# Fitting a helical minibinder to single-stranded DNA-binding protein

How does a small helical protein hold on to a surface where greasy rings lie among charges of both signs? That is the problem posed by this site on single-stranded DNA-binding protein, whose beta strands display aromatic side chains alongside lysines and aspartates. Covering a ring can help, but covering a charge without giving it a partner can be costly.

All structures and outcomes here are computed, and no affinity has been measured.

Target sequence: MQHLEVQIYMNNQVTLVGHIGQDPTSYPFGEGKQVVKFSIAVREYSPNTDEEKTLWFDVDAWNGLGDRVMKAITKGREVVLIGRLSLSTYSKEVNGVTVPVTKPVIKLSSFHLCGRKPEAKPEAEAEKSTSGGRRKKAA

Starting binder, 72 residues: GNGGMSEEAQKKLQELFSKYVNVYLKTGNAELAYEKFKEEVRSNPELKKYADKEMFFFQDVMQDLKEEERRN

A model of the two together, with the target as the first chain:
Amino acid sequence: MQHLEVQIYMNNQVTLVGHIGQDPTSYPFGEGKQVVKFSIAVREYSPNTDEEKTLWFDVDAWNGLGDRVMKAITKGREVVLIGRLSLSTYSKEVNGVTVPVTKPVIKLSSFHLCGRKPEAKPEAEAEKSTSGGRRKKAA
Amino acid sequence: GNGGMSEEAQKKLQELFSKYVNVYLKTGNAELAYEKFKEEVRSNPELKKYADKEMFFFQDVMQDLKEEERRN
């Protein structure tokens, strides 16, 4: 070791505590390689305004860490995530024009399950924002 | 039920994802892989309503794979 380079971990580290939005999904592409994708809901409370809001973050877990996510993480579970903040840029077509769009993604480094497993889901699930059930398949 | 995507649509998307990530891995041609993936998603009635999200997911993975190659 020519020098101690621990700053990479400290230079880009995000810690999030929250609830898993849906069961993780694996996207395998052969030879044991995969990316596992899920999301985490983080509640923020402002004591000044007595308001609470939910922040949603997309999370990627690669390869073997993805396996551990698939085995341990389920919808509604409270977890602590440690990872790095990445900015992913993609091309989107809007009215025939290609534009770059940048979106944050958490690249998972580790996670820990919090508390005991919930027996019933938290009531914080999205309100059943129904745009009127009347346009259903049956219409 | 979870809203959003049926199990069949999700399985198909996972298959297309795997297929075209492997096109990139075999050919090194990210643009070809993306255009083929895009064509299949947009031509499938069950998938095209998720197209923007899935294009993002695909390009996010491609970005990471390209960065991994530069490090190695």

At the start, the binder's helix 1 runs along the target's Thr25 to Phe29. Helix 3 crosses the target's Trp62, Tyr90 and nearby lysines, while helix 2 contributes a salt bridge to its Glu93. Each design mutates the best design so far and is compared with it.

## The Thr25–Phe29 stretch and Trp62

What happens when the binder's glutamine 10 changes to methionine and leucine 65 to histidine?

Result: The pair is predicted to be severely damaging. Gln10 originally hydrogen-bonds to the target's Thr25, and Leu65 rests against its Trp62. The new design has no reliable docked position, so its contacts cannot be read. A more polar neighbor may suit Trp62 poorly, but either mutation could be responsible.

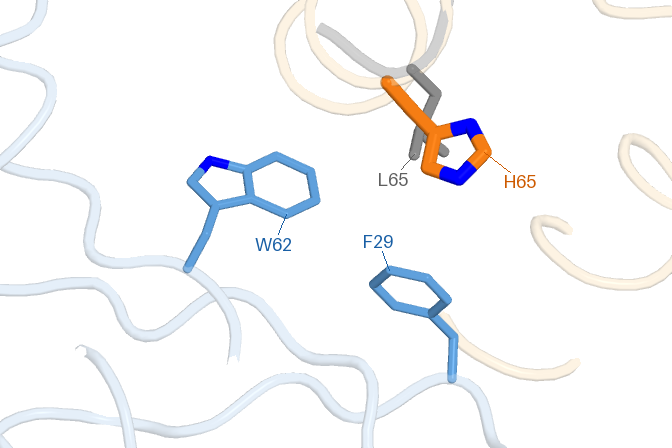
Leucine 65 to histidine, overlaid on the earlier pose near target Phe29 and Trp62, with the old side chain gray, the new one orange and target residues blue. These views use one predicted model apiece and draw its polar contacts as dashes; only those that persist from model to model count as bonds in the text.

How does helix 1 take phenylalanine 17 to proline together with serine 18 to glutamate?

Result: The design comes out behind in the prediction. Phe17 lies against the target's Tyr27 and Val35, whereas proline only grazes Phe29. Glu18 leans on Phe29 but gives up serine's hydrogen bond to the Pro28 backbone. Proline within a helix tends to distort it, which could explain why the binder's Gln14, Asn22 and Leu25 also lose contacts.

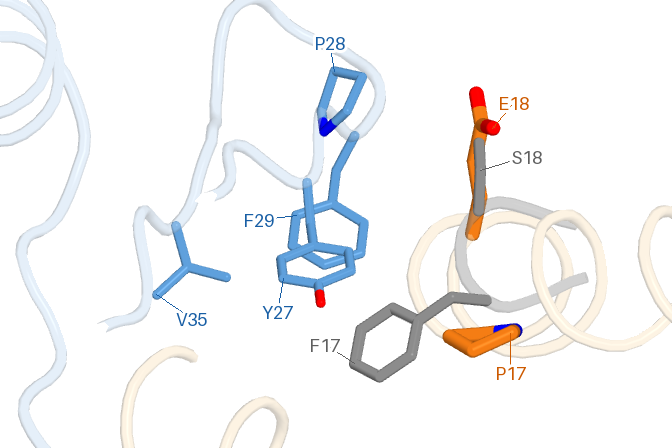
Phenylalanine 17 to proline and serine 18 to glutamate, beside target Tyr27, Pro28, Phe29 and Val35.

What about glutamine 10 to isoleucine on its own?

Result: This mutation is predicted to boost binding, and it is carried forward. Isoleucine cannot hydrogen-bond to the target's Thr25 and hardly reaches it, and the binder's Ser18 loses its backbone bond too. However, the binder's Leu13 and Phe57 now meet the target's Tyr27, and Phe57 also meets Val35. The benefit may come from this closer hydrophobic fit nearby.

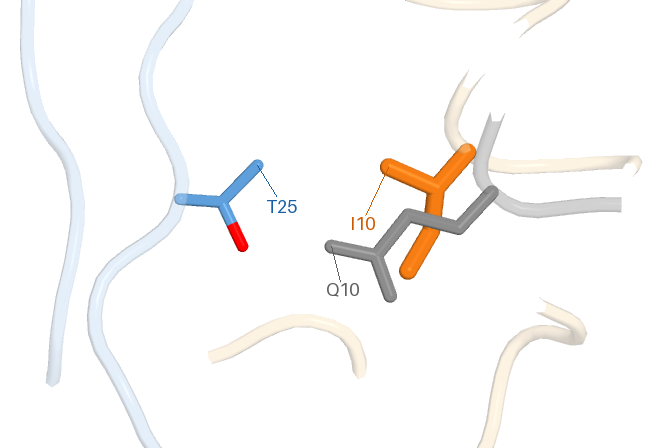
Glutamine 10 to isoleucine, next to target Thr25.

Next, what if glutamate 7 changes to proline and leucine 13 to alanine?

Result: The combination is predicted to be advantageous, and both mutations stay. Position 7 has no lasting target contact either way, and Ala13 retains only a trace of leucine's contact with the target's Tyr27. Over on helix 3, Asp52 gains a hydrogen bond to the target's Tyr90, and Met55 settles against that ring. Proline is easier to accommodate near the start of a helix, but neither mutation can be credited separately.

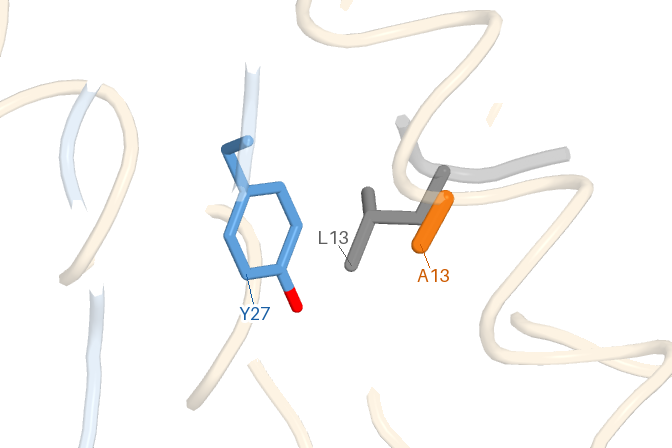
Leucine 13 to alanine, next to target Tyr27.

How does valine 21 to tryptophan fare?

Result: It is predicted to diminish binding sharply. Val21 sits on the target's Phe29, but tryptophan lies against Glu31 and Lys33 instead. The binder shifts, and its Asn22 and Leu25 both let go of Phe29. Despite new salt bridges elsewhere, the large ring seems to disrupt a patch that suits a compact side chain.

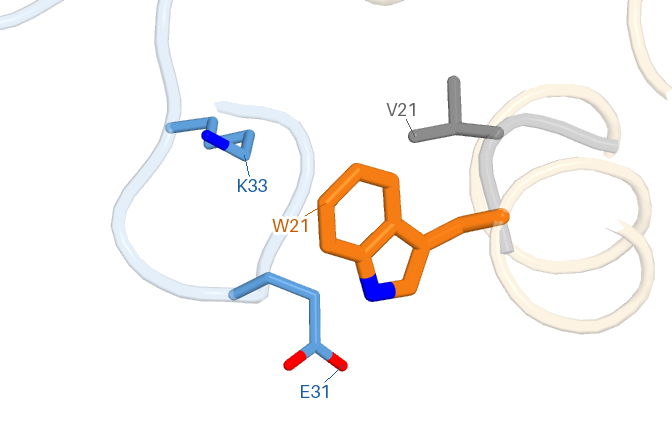
Valine 21 to tryptophan near target Glu31 and Lys33, with the old binder overlaid on the new pose.

## The margins near Tyr90 and Tyr27

What follows from glycine 1 to proline plus methionine 55 to arginine?

Result: This design comes out far behind in the prediction. Gly1, in the binder's opening loop, just brushes the target's Lys37, and proline makes no lasting contact. Arg55 trades methionine's contact with the target's Tyr90 for a hydrogen bond to the Ser91 backbone, while the binder's Asp52 also leaves Tyr90. Uncovering that ring is a plausible cost, though the two mutations are not separated.

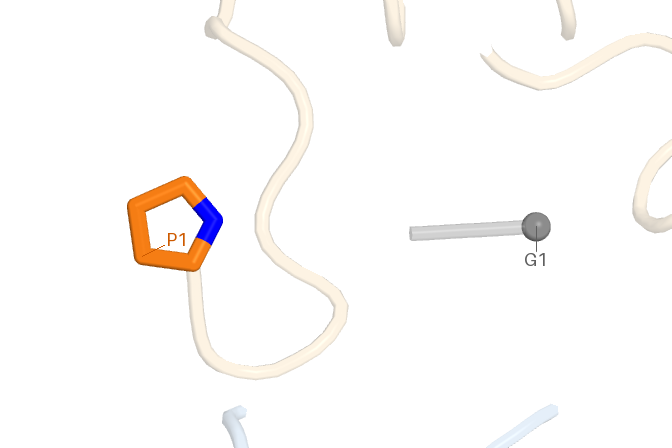
Glycine 1 to proline, with the old binder overlaid on the new pose and no target residue close enough to draw.

Does alanine 13 to serine make a difference?

Result: Serine is predicted to be tolerated, with essentially no change, so alanine stays. Both small side chains only skim the target's Tyr27. The binder shifts, gaining polar contacts with the target's Lys37 and Trp62 while losing contacts with Val35 and a hydrogen bond to Tyr90. These changes may roughly cancel.

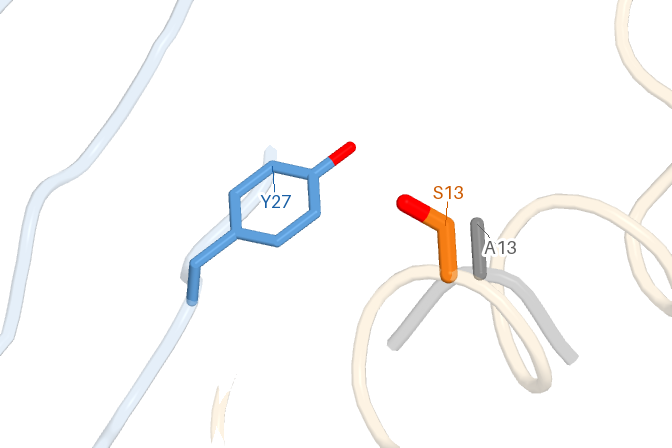
Alanine 13 to serine, next to target Tyr27.

## Around the target's Lys107

What if alanine 13 changes to isoleucine and the binder's aspartate 60 to tyrosine?

Result: Together they are predicted to be highly damaging. Ile13 is as marginal to the target's Tyr27 as alanine is. The binder's Asp60 forms a salt bridge with the target's Lys107 and a hydrogen bond to Ser88, although it lies near the target's own Asp60. Tyrosine hydrogen-bonds to that aspartate but loses both original polar links. Their loss is the likelier cause, though Ile13 may contribute.

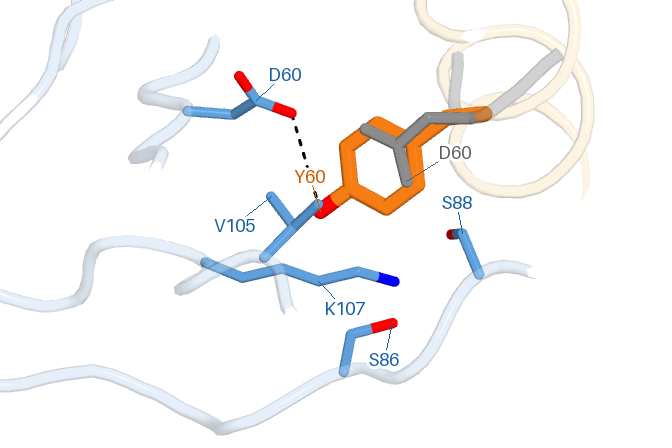
Binder aspartate 60 to tyrosine, among target Asp60, Ser86, Ser88, Val105 and Lys107.

One helical turn along, how does aspartate 64 to methionine do?

Result: The mutation is predicted to diminish binding. Asp64 touches the target's Trp62 and pairs with Lys107, again close to the target's Asp60. Methionine removes that like-charge encounter and touches both Trp62 and Lys107, but it cannot form a salt bridge. The binder's Asp52 and Met55 also slip off the target's Tyr90. The charge pair appears to be worth more than the repulsion costs.

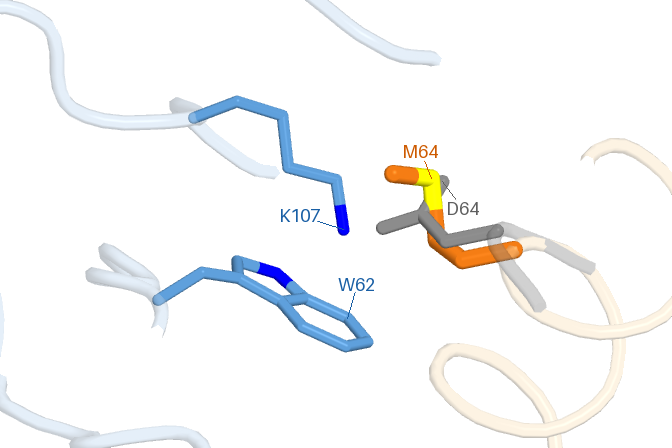
Aspartate 64 to methionine, beside target Trp62 and Lys107.

## The rings of Tyr27 and Tyr90

What comes of isoleucine 10 to phenylalanine with phenylalanine 17 to methionine?

Result: In the prediction, the pair comes out behind. Phe10 makes fuller contact with the target's Thr25, and Met17 still meets Tyr27. The binder shifts, however, and although it gains some polar contacts, its Asn22 loses the hydrogen bond to the target's Phe29 backbone. Methionine may be a poorer partner for Tyr27 than a flat ring, or the bulkier Phe10 may displace the helix.

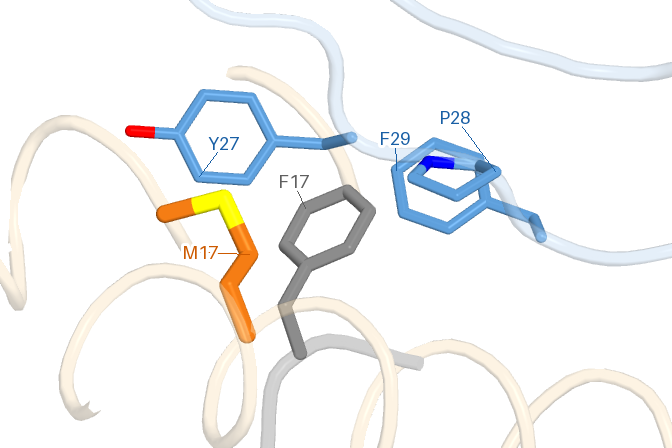
Phenylalanine 17 to methionine, beside target Tyr27, Pro28 and Phe29.

And valine 21 to isoleucine with phenylalanine 57 to tyrosine?

Result: These mutations are predicted to boost binding, and both are carried forward. Ile21 keeps valine's place on the target's Phe29, where the binder's Ser18 now joins it. Tyr57 stays against the target's Tyr27 and Lys37 but leaves Val35. The binder's Glu54 gains a hydrogen bond to Tyr27 and its Asp60 a salt bridge to Lys37, while Asp52 loses its links to Tyr90 and its salt bridge to Lys92. These modest enlargements may refine the fit, though their separate shares are unknown.

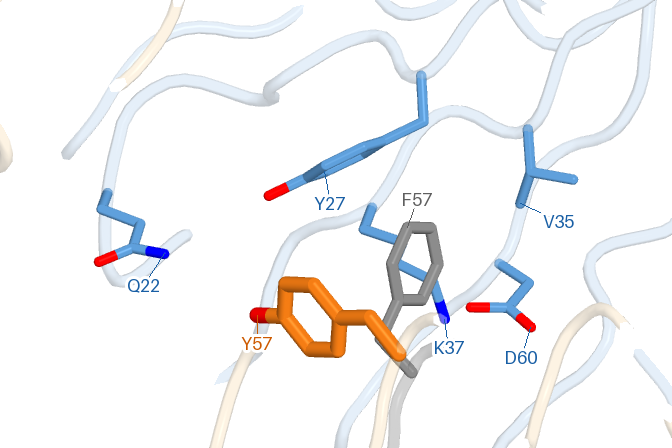
Phenylalanine 57 to tyrosine, among target Gln22, Tyr27, Val35, Lys37 and Asp60.

How does helix 3 respond to phenylalanine 56 to leucine and glutamine 59 to leucine?

Result: The prediction puts this design far behind. Phe56 nestles among the target's Asp58, Tyr90, Lys103 and Val105, and leucine reaches only Tyr90 and Lys103. Leu59 still touches Tyr90 but cannot replace glutamine's hydrogen bond to the Ser91 backbone. The binder's Arg42 also loses its salt bridge to Glu93. Being hydrophobic seems insufficient here without the right shape and polar groups.

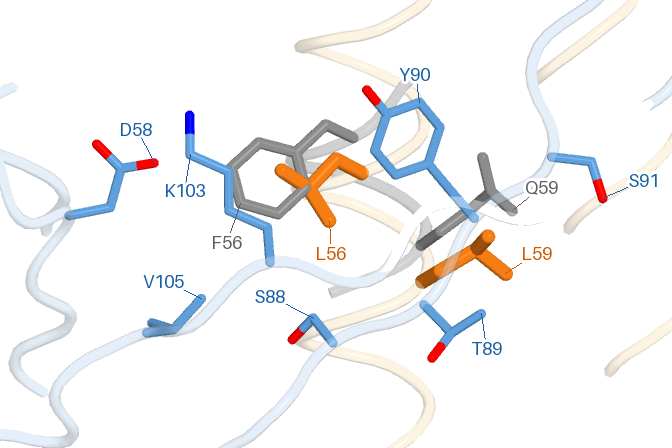
Phenylalanine 56 and glutamine 59 both changed to leucine, near target Tyr90, Ser91, Lys103 and Val105.

What about phenylalanine 56 to histidine, paired with leucine 65 to glutamate?

Result: The predicted effect is severely damaging, and no dependable bound arrangement emerges. Histidine puts a smaller, more polar ring in place of Phe56 by the target's Tyr90 and Val105. Glutamate puts a charge where Leu65 meets Trp62. Either could undermine a hydrophobic contact.

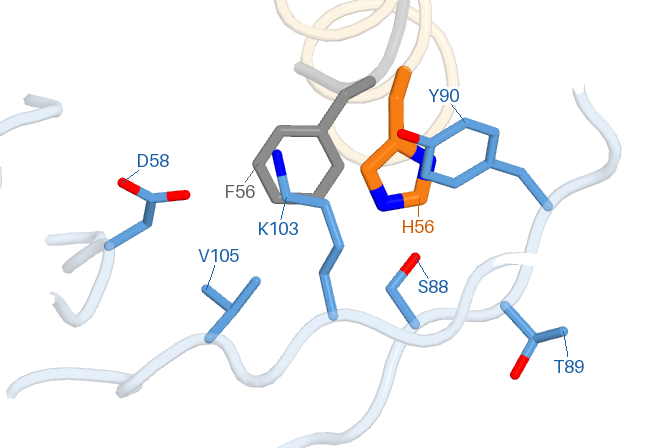
Phenylalanine 56 to histidine, near target Asp58, Tyr90, Lys103 and Val105.

## Helix 3, from Lys92 to Trp62

What does aspartate 52 to isoleucine do?

Result: It is predicted to diminish binding. Asp52 lies against the target's Lys92, whereas isoleucine contacts Tyr90. An acid near the lysine may be favorable even without a salt bridge, but this small change in contacts does not settle the cause.

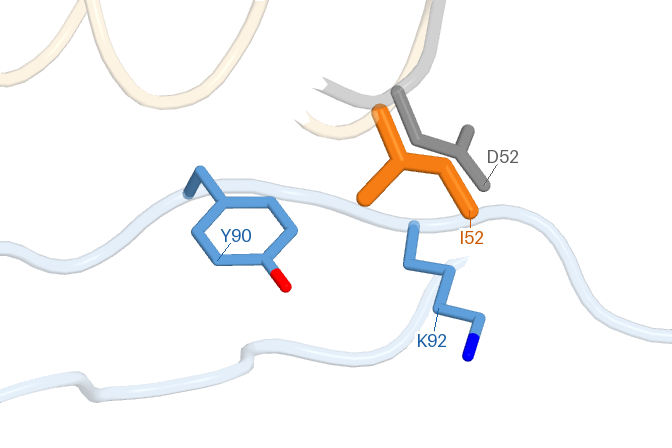
Aspartate 52 to isoleucine, near target Tyr90 and Lys92.

How do glutamate 39 to arginine and valine 61 to threonine fare?

Result: Both together are predicted to be tolerated, leaving the best design so far unchanged. Position 39, on helix 2, has no lasting target contact with either charge. Thr61 keeps valine's contact with the target's Trp62 but loses Val35. Threonine has nearly valine's shape, which may explain the even outcome.

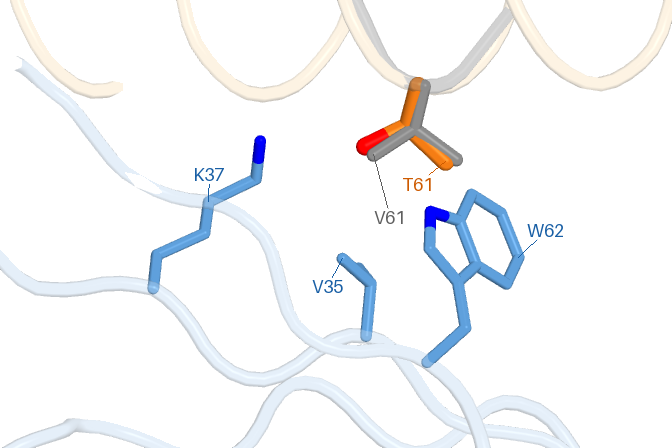
Valine 61 to threonine, near target Val35, Lys37 and Trp62.

What if isoleucine 21 changes to leucine and the binder's aspartate 60 to tryptophan?

Result: The pair is predicted to be very damaging, with no trustworthy placement on the target. Leucine alters the branching of the side chain facing the target's Phe29. Tryptophan removes the charge that pairs with Lys37 and Lys107 and adds considerable bulk. That looks the more disruptive mutation, although neither is tested alone.

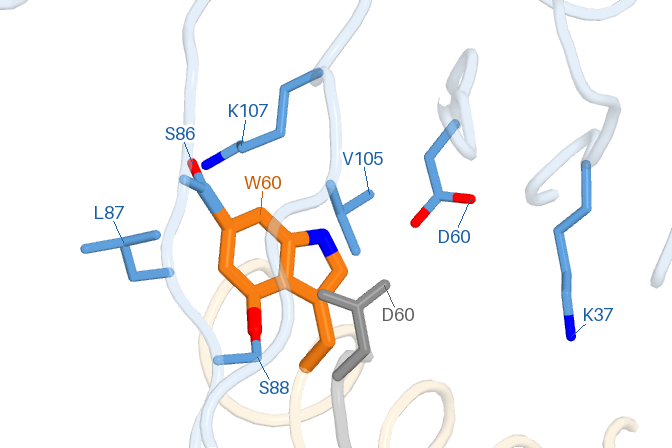
Binder aspartate 60 to tryptophan, near target Lys37, Asp60, Ser88, Val105 and Lys107.

What happens with lysine 53 to valine and valine 61 to phenylalanine?

Result: This design comes out well behind in the prediction, by a large margin. Val53 loses lysine's faint contact with the target's Tyr27. Phe61 keeps Val35 and Trp62 and reaches Phe29, while the binder's Ser18 loses contact with that ring. The phenylalanine may crowd the site, or valine, a poor helix former, may unsettle helix 3.

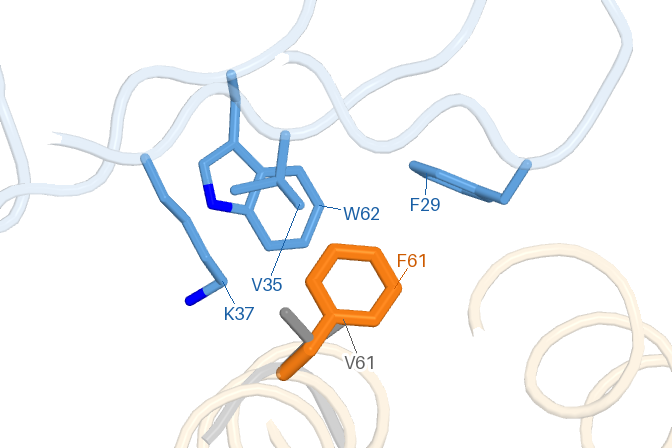
Valine 61 to phenylalanine, among target Phe29, Val35, Lys37 and Trp62.

## What this target wants

The best design overall combines glutamate 7 to proline, glutamine 10 to isoleucine, leucine 13 to alanine, valine 21 to isoleucine and phenylalanine 57 to tyrosine. It comes out far ahead of the starting binder in the prediction, with a confidently modelled interface.

Final binder: GNGGMSPEAIKKAQELFSKYINVYLKTGNAELAYEKFKEEVRSNPELKKYADKEMFYFQDVMQDLKEEERRN

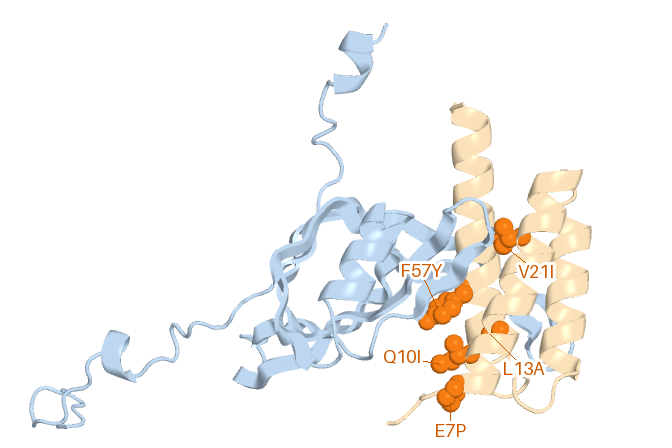
The final complex, with the target pale blue, the binder pale orange and side chains that differ from the start shown as orange spheres.

The predictions favor a binder that covers the target's aromatic rings with closely fitted side chains. The binder's Phe17 and Tyr57 meet Tyr27, its Ile21 and Leu25 meet Phe29, its Val61 and Leu65 meet Trp62, and its Phe56 lies between Tyr90 and Val105. Compact, branched residues suit positions 21 and 61, while position 13 can be small.

They also favor keeping acids at binder positions 60 and 64 for the target's Lys37 and Lys107, and at 52 beside Lys92. The binder's Gln14, Asn22, Gln59 and Gln63 supply hydrogen bonds to the target's backbone.

The changes to avoid are large rings at binder positions 21, 60 and 61, proline in the middle of helix 1, smaller replacements for Phe56 and polar replacements for Leu65. Apart from tryptophan at 21, these warnings rest on paired mutations, so they are less certain for any single position.